# Side-chain replacements in a nanobody against a LytTR-type domain

The target is an HTH LytTR-type domain-containing protein from Intestinibaculum porci, possibly just one domain of it. The binder is a 123-residue nanobody.

Target sequence: MMKIIDMNQMKEIKLEKHEIIYTESYLNTLHIYTAKAHYTIKGHLPAFCEQASLVRVHESYAINLRYLYDFDNHDVFLLNYDVRLPIGITYRTTFQDAYKHYFEE

Starting nanobody: QVQLVESGGGLVQAGGSLRLSCAASGRTISKYTMAWFRQAPGKEREFVAAVNMDGITLYADSVKGRFTISRDNAKNTVFLQMNSLKPEDTAVYYCAALRGVGGVKNPGGYEYWGQGTQVTVSS

Numbering runs sequentially along each chain, without an antibody scheme. The target's site comprises a strand (Y69, D70, F71), helical residues (R66, Y67, Y99, Y102, F103, E104) and loop residues (L68, L79, N80, Y81, E105). The starting nanobody engages it through its CDR2 and CDR3 loops.

All structures and binding outcomes here are computed predictions, not measurements. Each round modifies the parent sequence, meaning the best design so far, and is judged against it.

## Round 1: N52T and G100D

Binder N52, in CDR2, hydrogen-bonds to the backbone of target R66, while G100, in CDR3, grazes target Y99 and F103. Predicted binding is greatly weakened, and the parent sequence stays. The variant cannot be placed reliably. Threonine may miss the hydrogen bond, or aspartate may sit poorly beside aromatic rings.

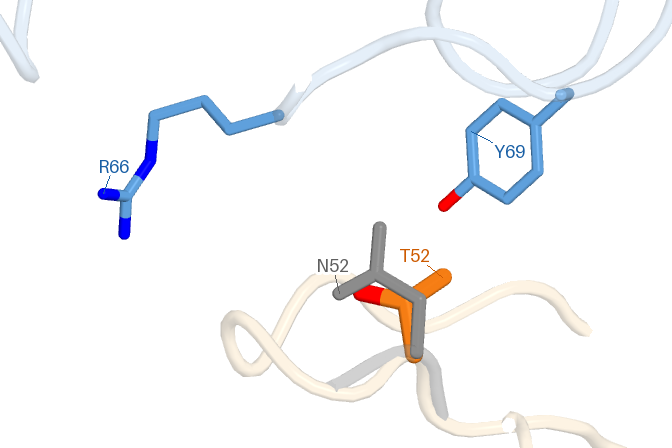
N52T overlaid on the parent's pose near target R66 and Y69, with the old side chain gray, the new one orange and target residues blue. Throughout, dashed lines are the polar contacts of just the one model drawn; the text goes by what most predictions agree on, which may be fewer bonds.

## Round 2: L58S and V101H

Binder L58, in CDR2, rests against target Y69 and N80. Binder V101, in CDR3, nestles among target L68, Y69, F71, Y99 and F103, its backbone bonding to Y99. In summary, the pair is a predicted setback and is dropped. No dependable complex emerges. Serine may give up useful packing at 58, and histidine may be too large for 101.

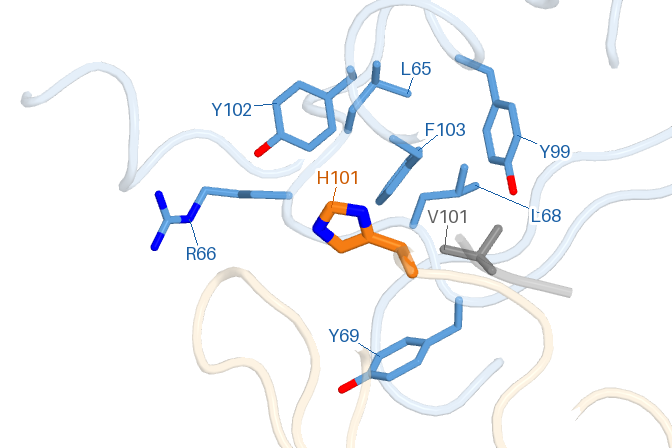
V101H overlaid on the parent's pose, with target L68, Y69, Y99 and F103.

## Round 3: M53W and V101I

Binder M53, in CDR2, lies against target Y102 and F103, and binder V101 occupies the neighboring aromatic cluster. The variant's predicted affinity sinks far below that of the parent sequence, which is retained. Its binding geometry is uncertain. Both replacements add bulk near target F103, so crowding is plausible.

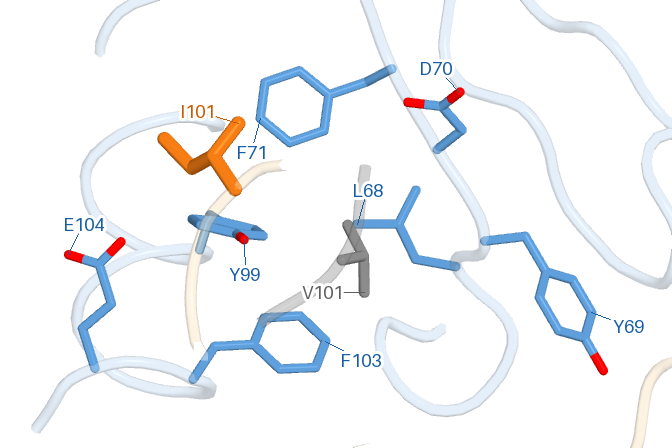
V101I overlaid on the parent's pose, among target L68, F71, Y99 and F103.

## Round 4: L58I and V101S

Binder L58 contacts target Y69 and N80, while binder V101 makes mostly nonpolar contacts in the aromatic cluster. The nanobody is now predicted to bind more readily, and this variant becomes the parent sequence.

I58 keeps both partners. S101 touches fewer rings but retains target L68, F103 and the bond to Y99, adding hydrogen bonds to the backbones of target L68 and D70. Binder V104 gains packing and a backbone bond with target Y69, and binder K105 bonds to target N80. A small hydroxyl side chain may let CDR3 settle along the strand, though I58 could also contribute.

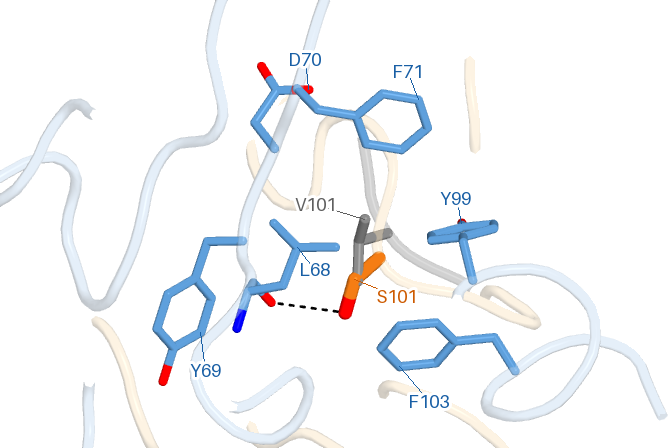
V101S with target L68, Y69, D70, F71, Y99 and F103.

## Round 5: D54T and G103Q

Binder D54, in CDR2, forms a salt bridge and a backbone hydrogen bond with target R66 and also bonds to target Y102. The backbone of binder G103, in CDR3, bonds to target D70. The computed call is much weaker binding, so neither replacement is kept. No pose is trustworthy, but threonine cannot form the salt bridge, and glutamine may restrict the loop.

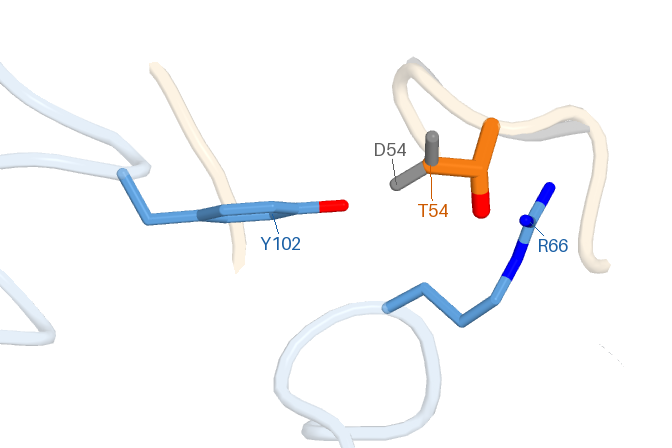
D54T overlaid on the parent's pose, beside target R66 and Y102.

## Round 6: D54Y and G103E

Binder D54 again starts out paired with target R66, and binder G103 with target D70. The prediction amounts to a large setback, and the parent sequence stands. The new contacts are unresolved. Net charge is preserved, which suggests that a carboxylate in CDR3 cannot make up for losing the aspartate and glycine.

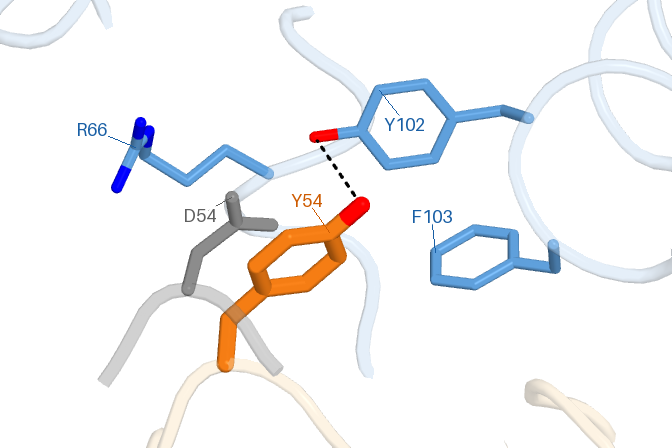
D54Y with target R66, Y102 and F103.

## Round 7: I56H and Y59F

In the binder's CDR2, I56 leans on target Y67 and Y69, and Y59 only brushes target N80. Modelled affinity falls far below that of the parent sequence, and the pair is discarded. The variant finds no convincing placement. Polar histidine may fit the two tyrosines less well than isoleucine, although the lost hydroxyl at 59 could matter too.

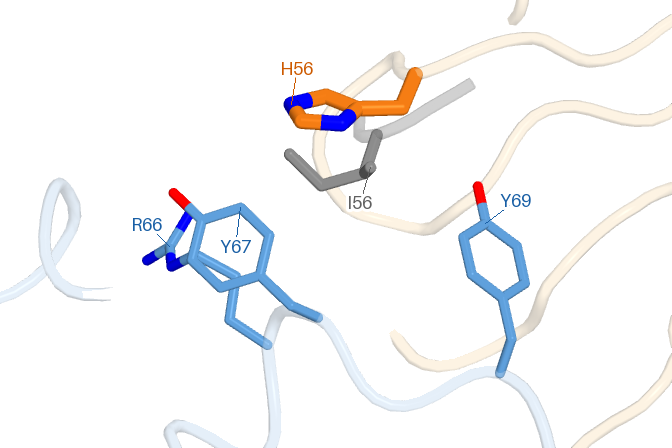
I56H with target R66, Y67 and Y69.

## Round 8: N52D and I58M

Binder N52 bonds to the backbone of target R66, and binder I58 sits against target Y69 and N80. This nanobody is expected to bind far less readily and is set aside. Its orientation is unclear. Aspartate lacks the amide that lets asparagine donate a hydrogen bond, and flexible methionine may fit less snugly than isoleucine.

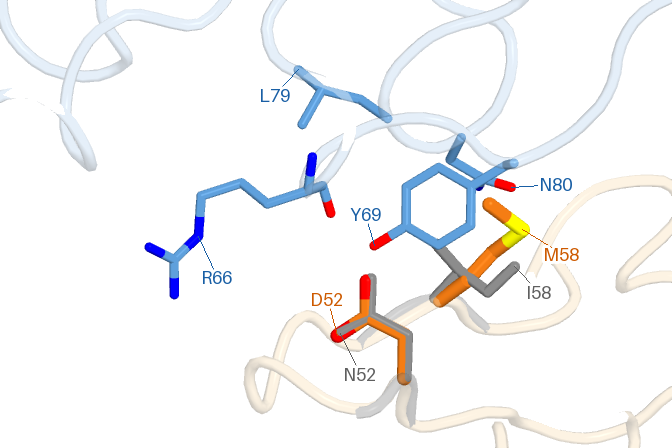
I58M and N52D overlaid on the parent's pose, with target R66, Y69, L79 and N80.

## Round 9: D54L and Y59R

Binder D54 engages target R66 and Y102, while binder Y59 has only marginal contact with target N80. Predicted binding is sharply weakened, leaving the parent sequence in place. There is no reliable structure to inspect. Leucine resembles aspartate in shape but has no charge, so the missing salt bridge is a likely factor, as with threonine and tyrosine.

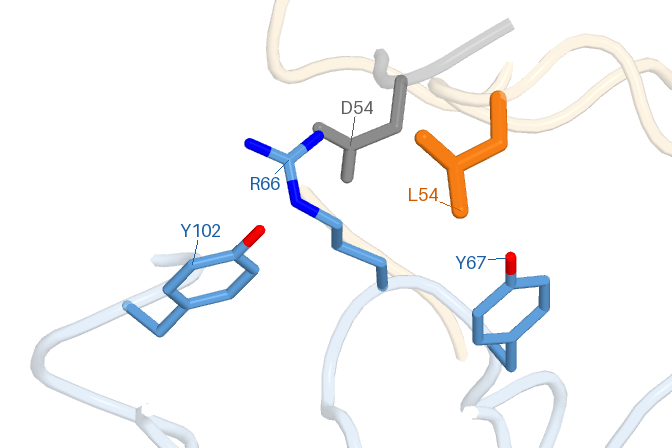
D54L with target R66, Y67 and Y102.

## Round 10: M53V and R99H

Binder M53 touches target Y102, and binder R99, in CDR3, hydrogen-bonds to the backbone of target F103. The computed result is a major setback, and both replacements are dropped. The complex is poorly defined. Each new side chain is shorter than the old one and may fail to reach the target's helix.

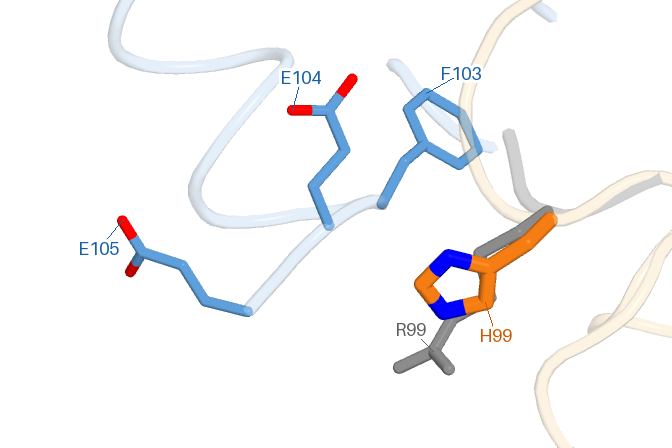
R99H overlaid on the parent's pose, near target F103, E104 and E105.

## Round 11: N52M and K105Q

Binder N52 bonds to target R66, while binder K105, in CDR3, bonds to target N80 and lies along Y81. Expected affinity drops far beneath that of the parent sequence, which carries on. New contacts cannot be assigned. Like the earlier replacements at 52, methionine removes the amide, and glutamine may lack the reach or charge useful at 105.

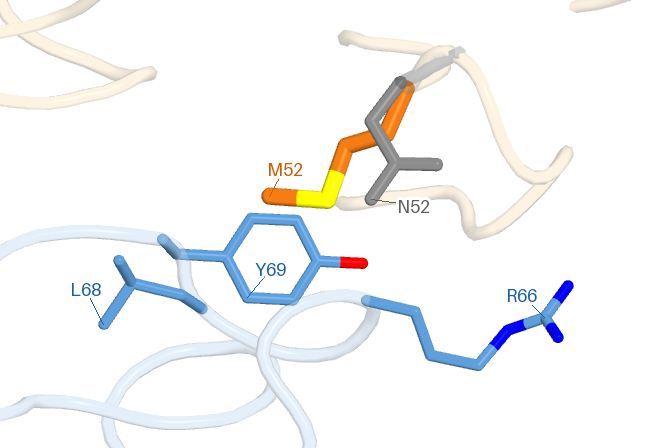
N52M overlaid on the parent's pose, with target R66, L68 and Y69.

## Round 12: M53K and K105R

Binder M53 meets target Y102, and binder K105 meets target N80 and Y81. The nanobody is predicted to bind about as before, so the parent sequence is unchanged.

K53 lies against target Y102 and F103, its long aliphatic stem perhaps imitating methionine. R105 shifts from target N80 and Y81 to Y69. Binder I56 and I58 pick up target L79, and the backbone of binder T57 bonds to target N80. Gains and losses may cancel.

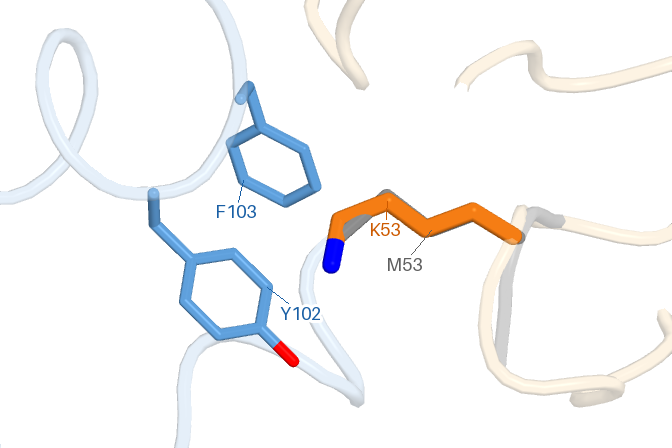
M53K with target Y102 and F103.

## Round 13: I58M and S101V

Binder I58 contacts target Y69 and N80, and binder S101 bonds to target L68, D70 and Y99. The modelled call is weakened binding, and the parent sequence keeps I58 and S101.

M58 touches only target Y69. V101 recovers its aromatic contacts but lacks the bonds to target L68 and D70. Binder V104 loses its backbone bond to target Y69, and binder K105 loses target N80 and Y81. This suggests that the hydrogen-bond network outweighs extra nonpolar contact, though methionine may share the blame.

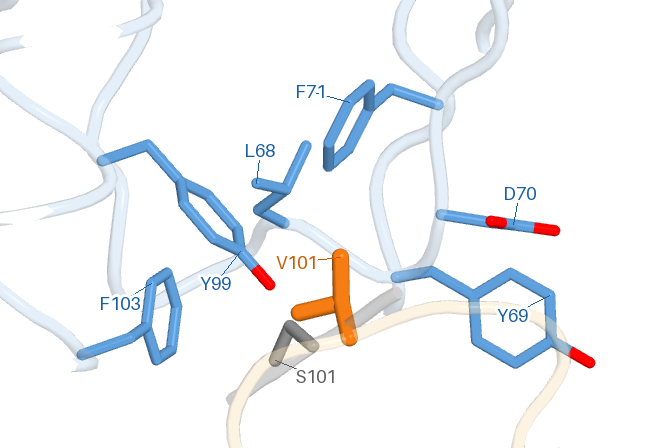
S101V with target L68, Y69, D70, F71, Y99 and F103.

## Round 14: I58Q and K105I

Binder I58 and K105 both meet target N80, with the former also against target Y69 and the latter against Y81. Overall this is a large predicted setback, and it is not carried forward. No credible pose results. Glutamine may be too polar at 58, and isoleucine at 105 has no side-chain hydrogen bond to offer.

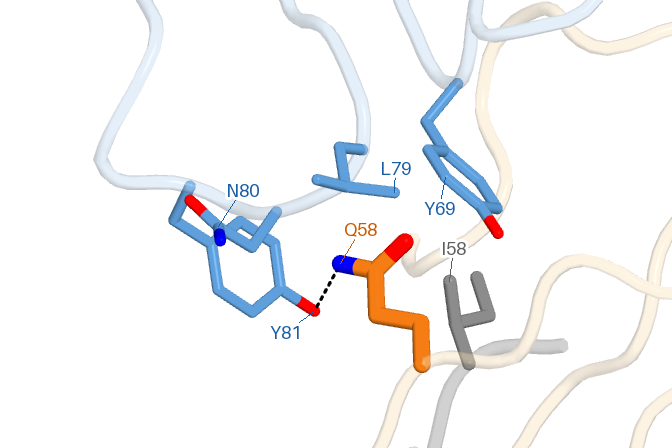
I58Q with target Y69, L79, N80 and Y81.

## Round 15: I56T and G103S

Binder I56 rests on target Y67 and Y69, and the backbone of binder G103 bonds to target D70. Computed affinity ends up far below that of the parent sequence, which stays. The arrangement is uncertain. Threonine offers the tyrosines less nonpolar surface, and position 103 may need glycine's flexibility, consistent with the glutamine and glutamate variants.

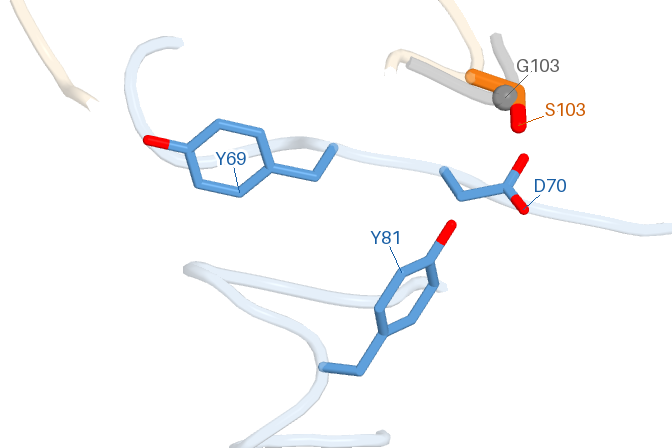
G103S overlaid on the parent's pose, near target Y69, D70 and Y81.

## Round 16: G102K and K105R

The backbone of binder G102, in CDR3, bonds to target Y99, and binder K105 contacts target N80 and Y81. The nanobody is now expected to bind more readily, and both replacements enter the parent sequence.

K102 trades the backbone bond for contact with target F71, probably through its aliphatic stem. R105 preserves the bond to target N80 and the contact with Y81. Since K105R also appears in a neutral pair, K102 is a tempting explanation, but neither replacement is tested alone.

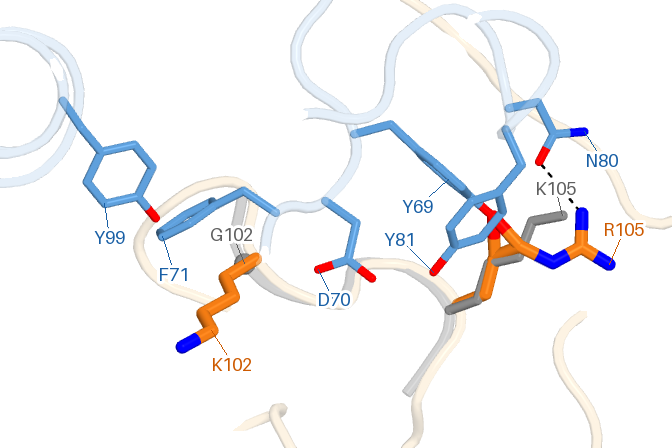
G102K and K105R with target F71, N80, Y81 and Y99.

## Round 17: G100S and V104F

In the binder's CDR3, G100 skims target Y99 and F103, and V104 presses against target Y69. Predicted binding is severely weakened, so the parent sequence holds. The variant has no well-defined placement. Both replacements enlarge residues in a loop lying close to the target and may push it away.

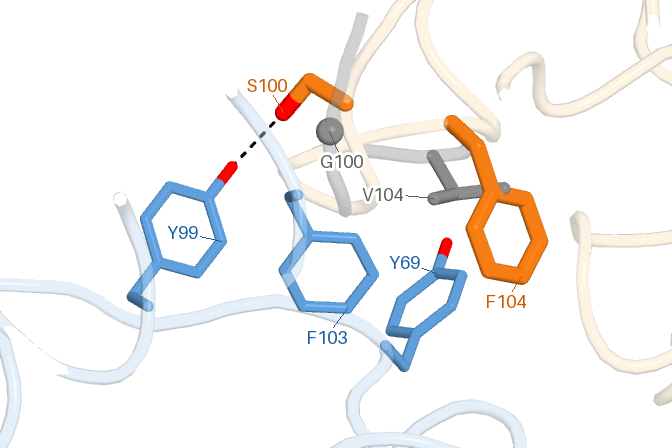
V104F and G100S overlaid on the parent's pose, with target Y69, Y99 and F103.

## Round 18: K31R and V104A

Binder K31, in CDR1, scarcely reaches target E105, while binder V104 contacts target Y69. The pair is a predicted improvement and is adopted.

R31 hydrogen-bonds to the backbones of target Y102 and E105. A104 still touches target Y69 and adds a backbone-to-backbone bond with it. Binder N52 and I56 also gain backbone bonds to that tyrosine, and N52 now rests against it. Arginine's multiple donors may suit the end of the helix, while alanine may let both loops close around target Y69. Their contributions cannot be separated.

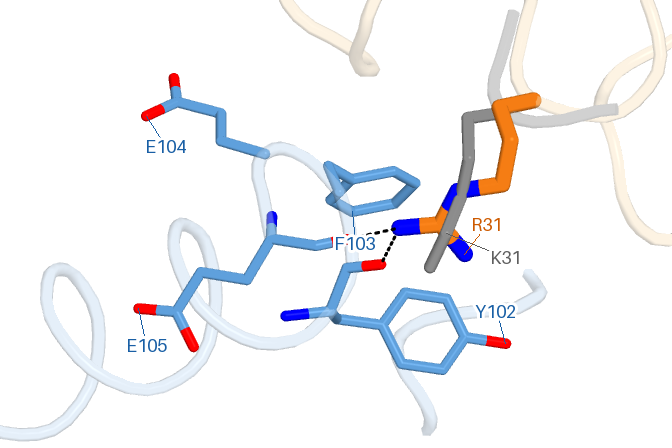
K31R with target Y102, F103, E104 and E105.

## The resulting design

The round 18 variant is the best overall, with predicted binding far better than the start and a confidently modelled interface. It carries K31R, L58I, V101S, G102K, V104A and K105R.

Final sequence: QVQLVESGGGLVQAGGSLRLSCAASGRTISRYTMAWFRQAPGKEREFVAAVNMDGITIYADSVKGRFTISRDNAKNTVFLQMNSLKPEDTAVYYCAALRGSKGARNPGGYEYWGQGTQVTVSS

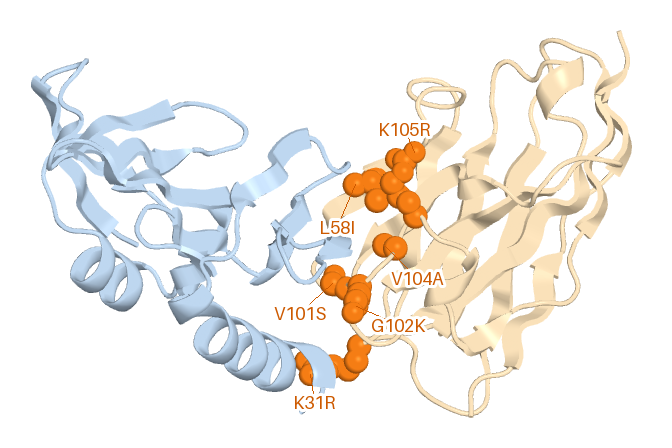
The whole final complex, with the target pale blue, the binder pale orange and side chains that differ from the start as orange spheres.

## What this target wants from a binder

Because replacements come in pairs, preferences at single positions are inferences. The predictions favor a CDR3 that hydrogen-bonds along target L68, Y69 and D70 using small residues: binder S101, G103 and A104, with G100 alongside. Long, basic side chains suit the surroundings, with binder K102 against target F71, binder R105 at target N80 and Y81, and binder R31 and R99 bonding to backbone near the target's C-terminus.

In CDR2, the predictions favor the N52 amide and D54 carboxylate facing target R66, and isoleucines at 56 and 58 covering target Y67, Y69 and L79. Binder position 53 appears to accept a long, unbranched chain, methionine or lysine, against target Y102 and F103.

They disfavor variants that replace binder N52, D54, Y59 or R99, put polar residues at 56 or 58, use methionine at 58, place tryptophan or valine at 53, or remove the positive charge at 105. They also argue against added bulk at binder positions 100, 101, 103 and 104, where the loop appears to need a close approach to the target.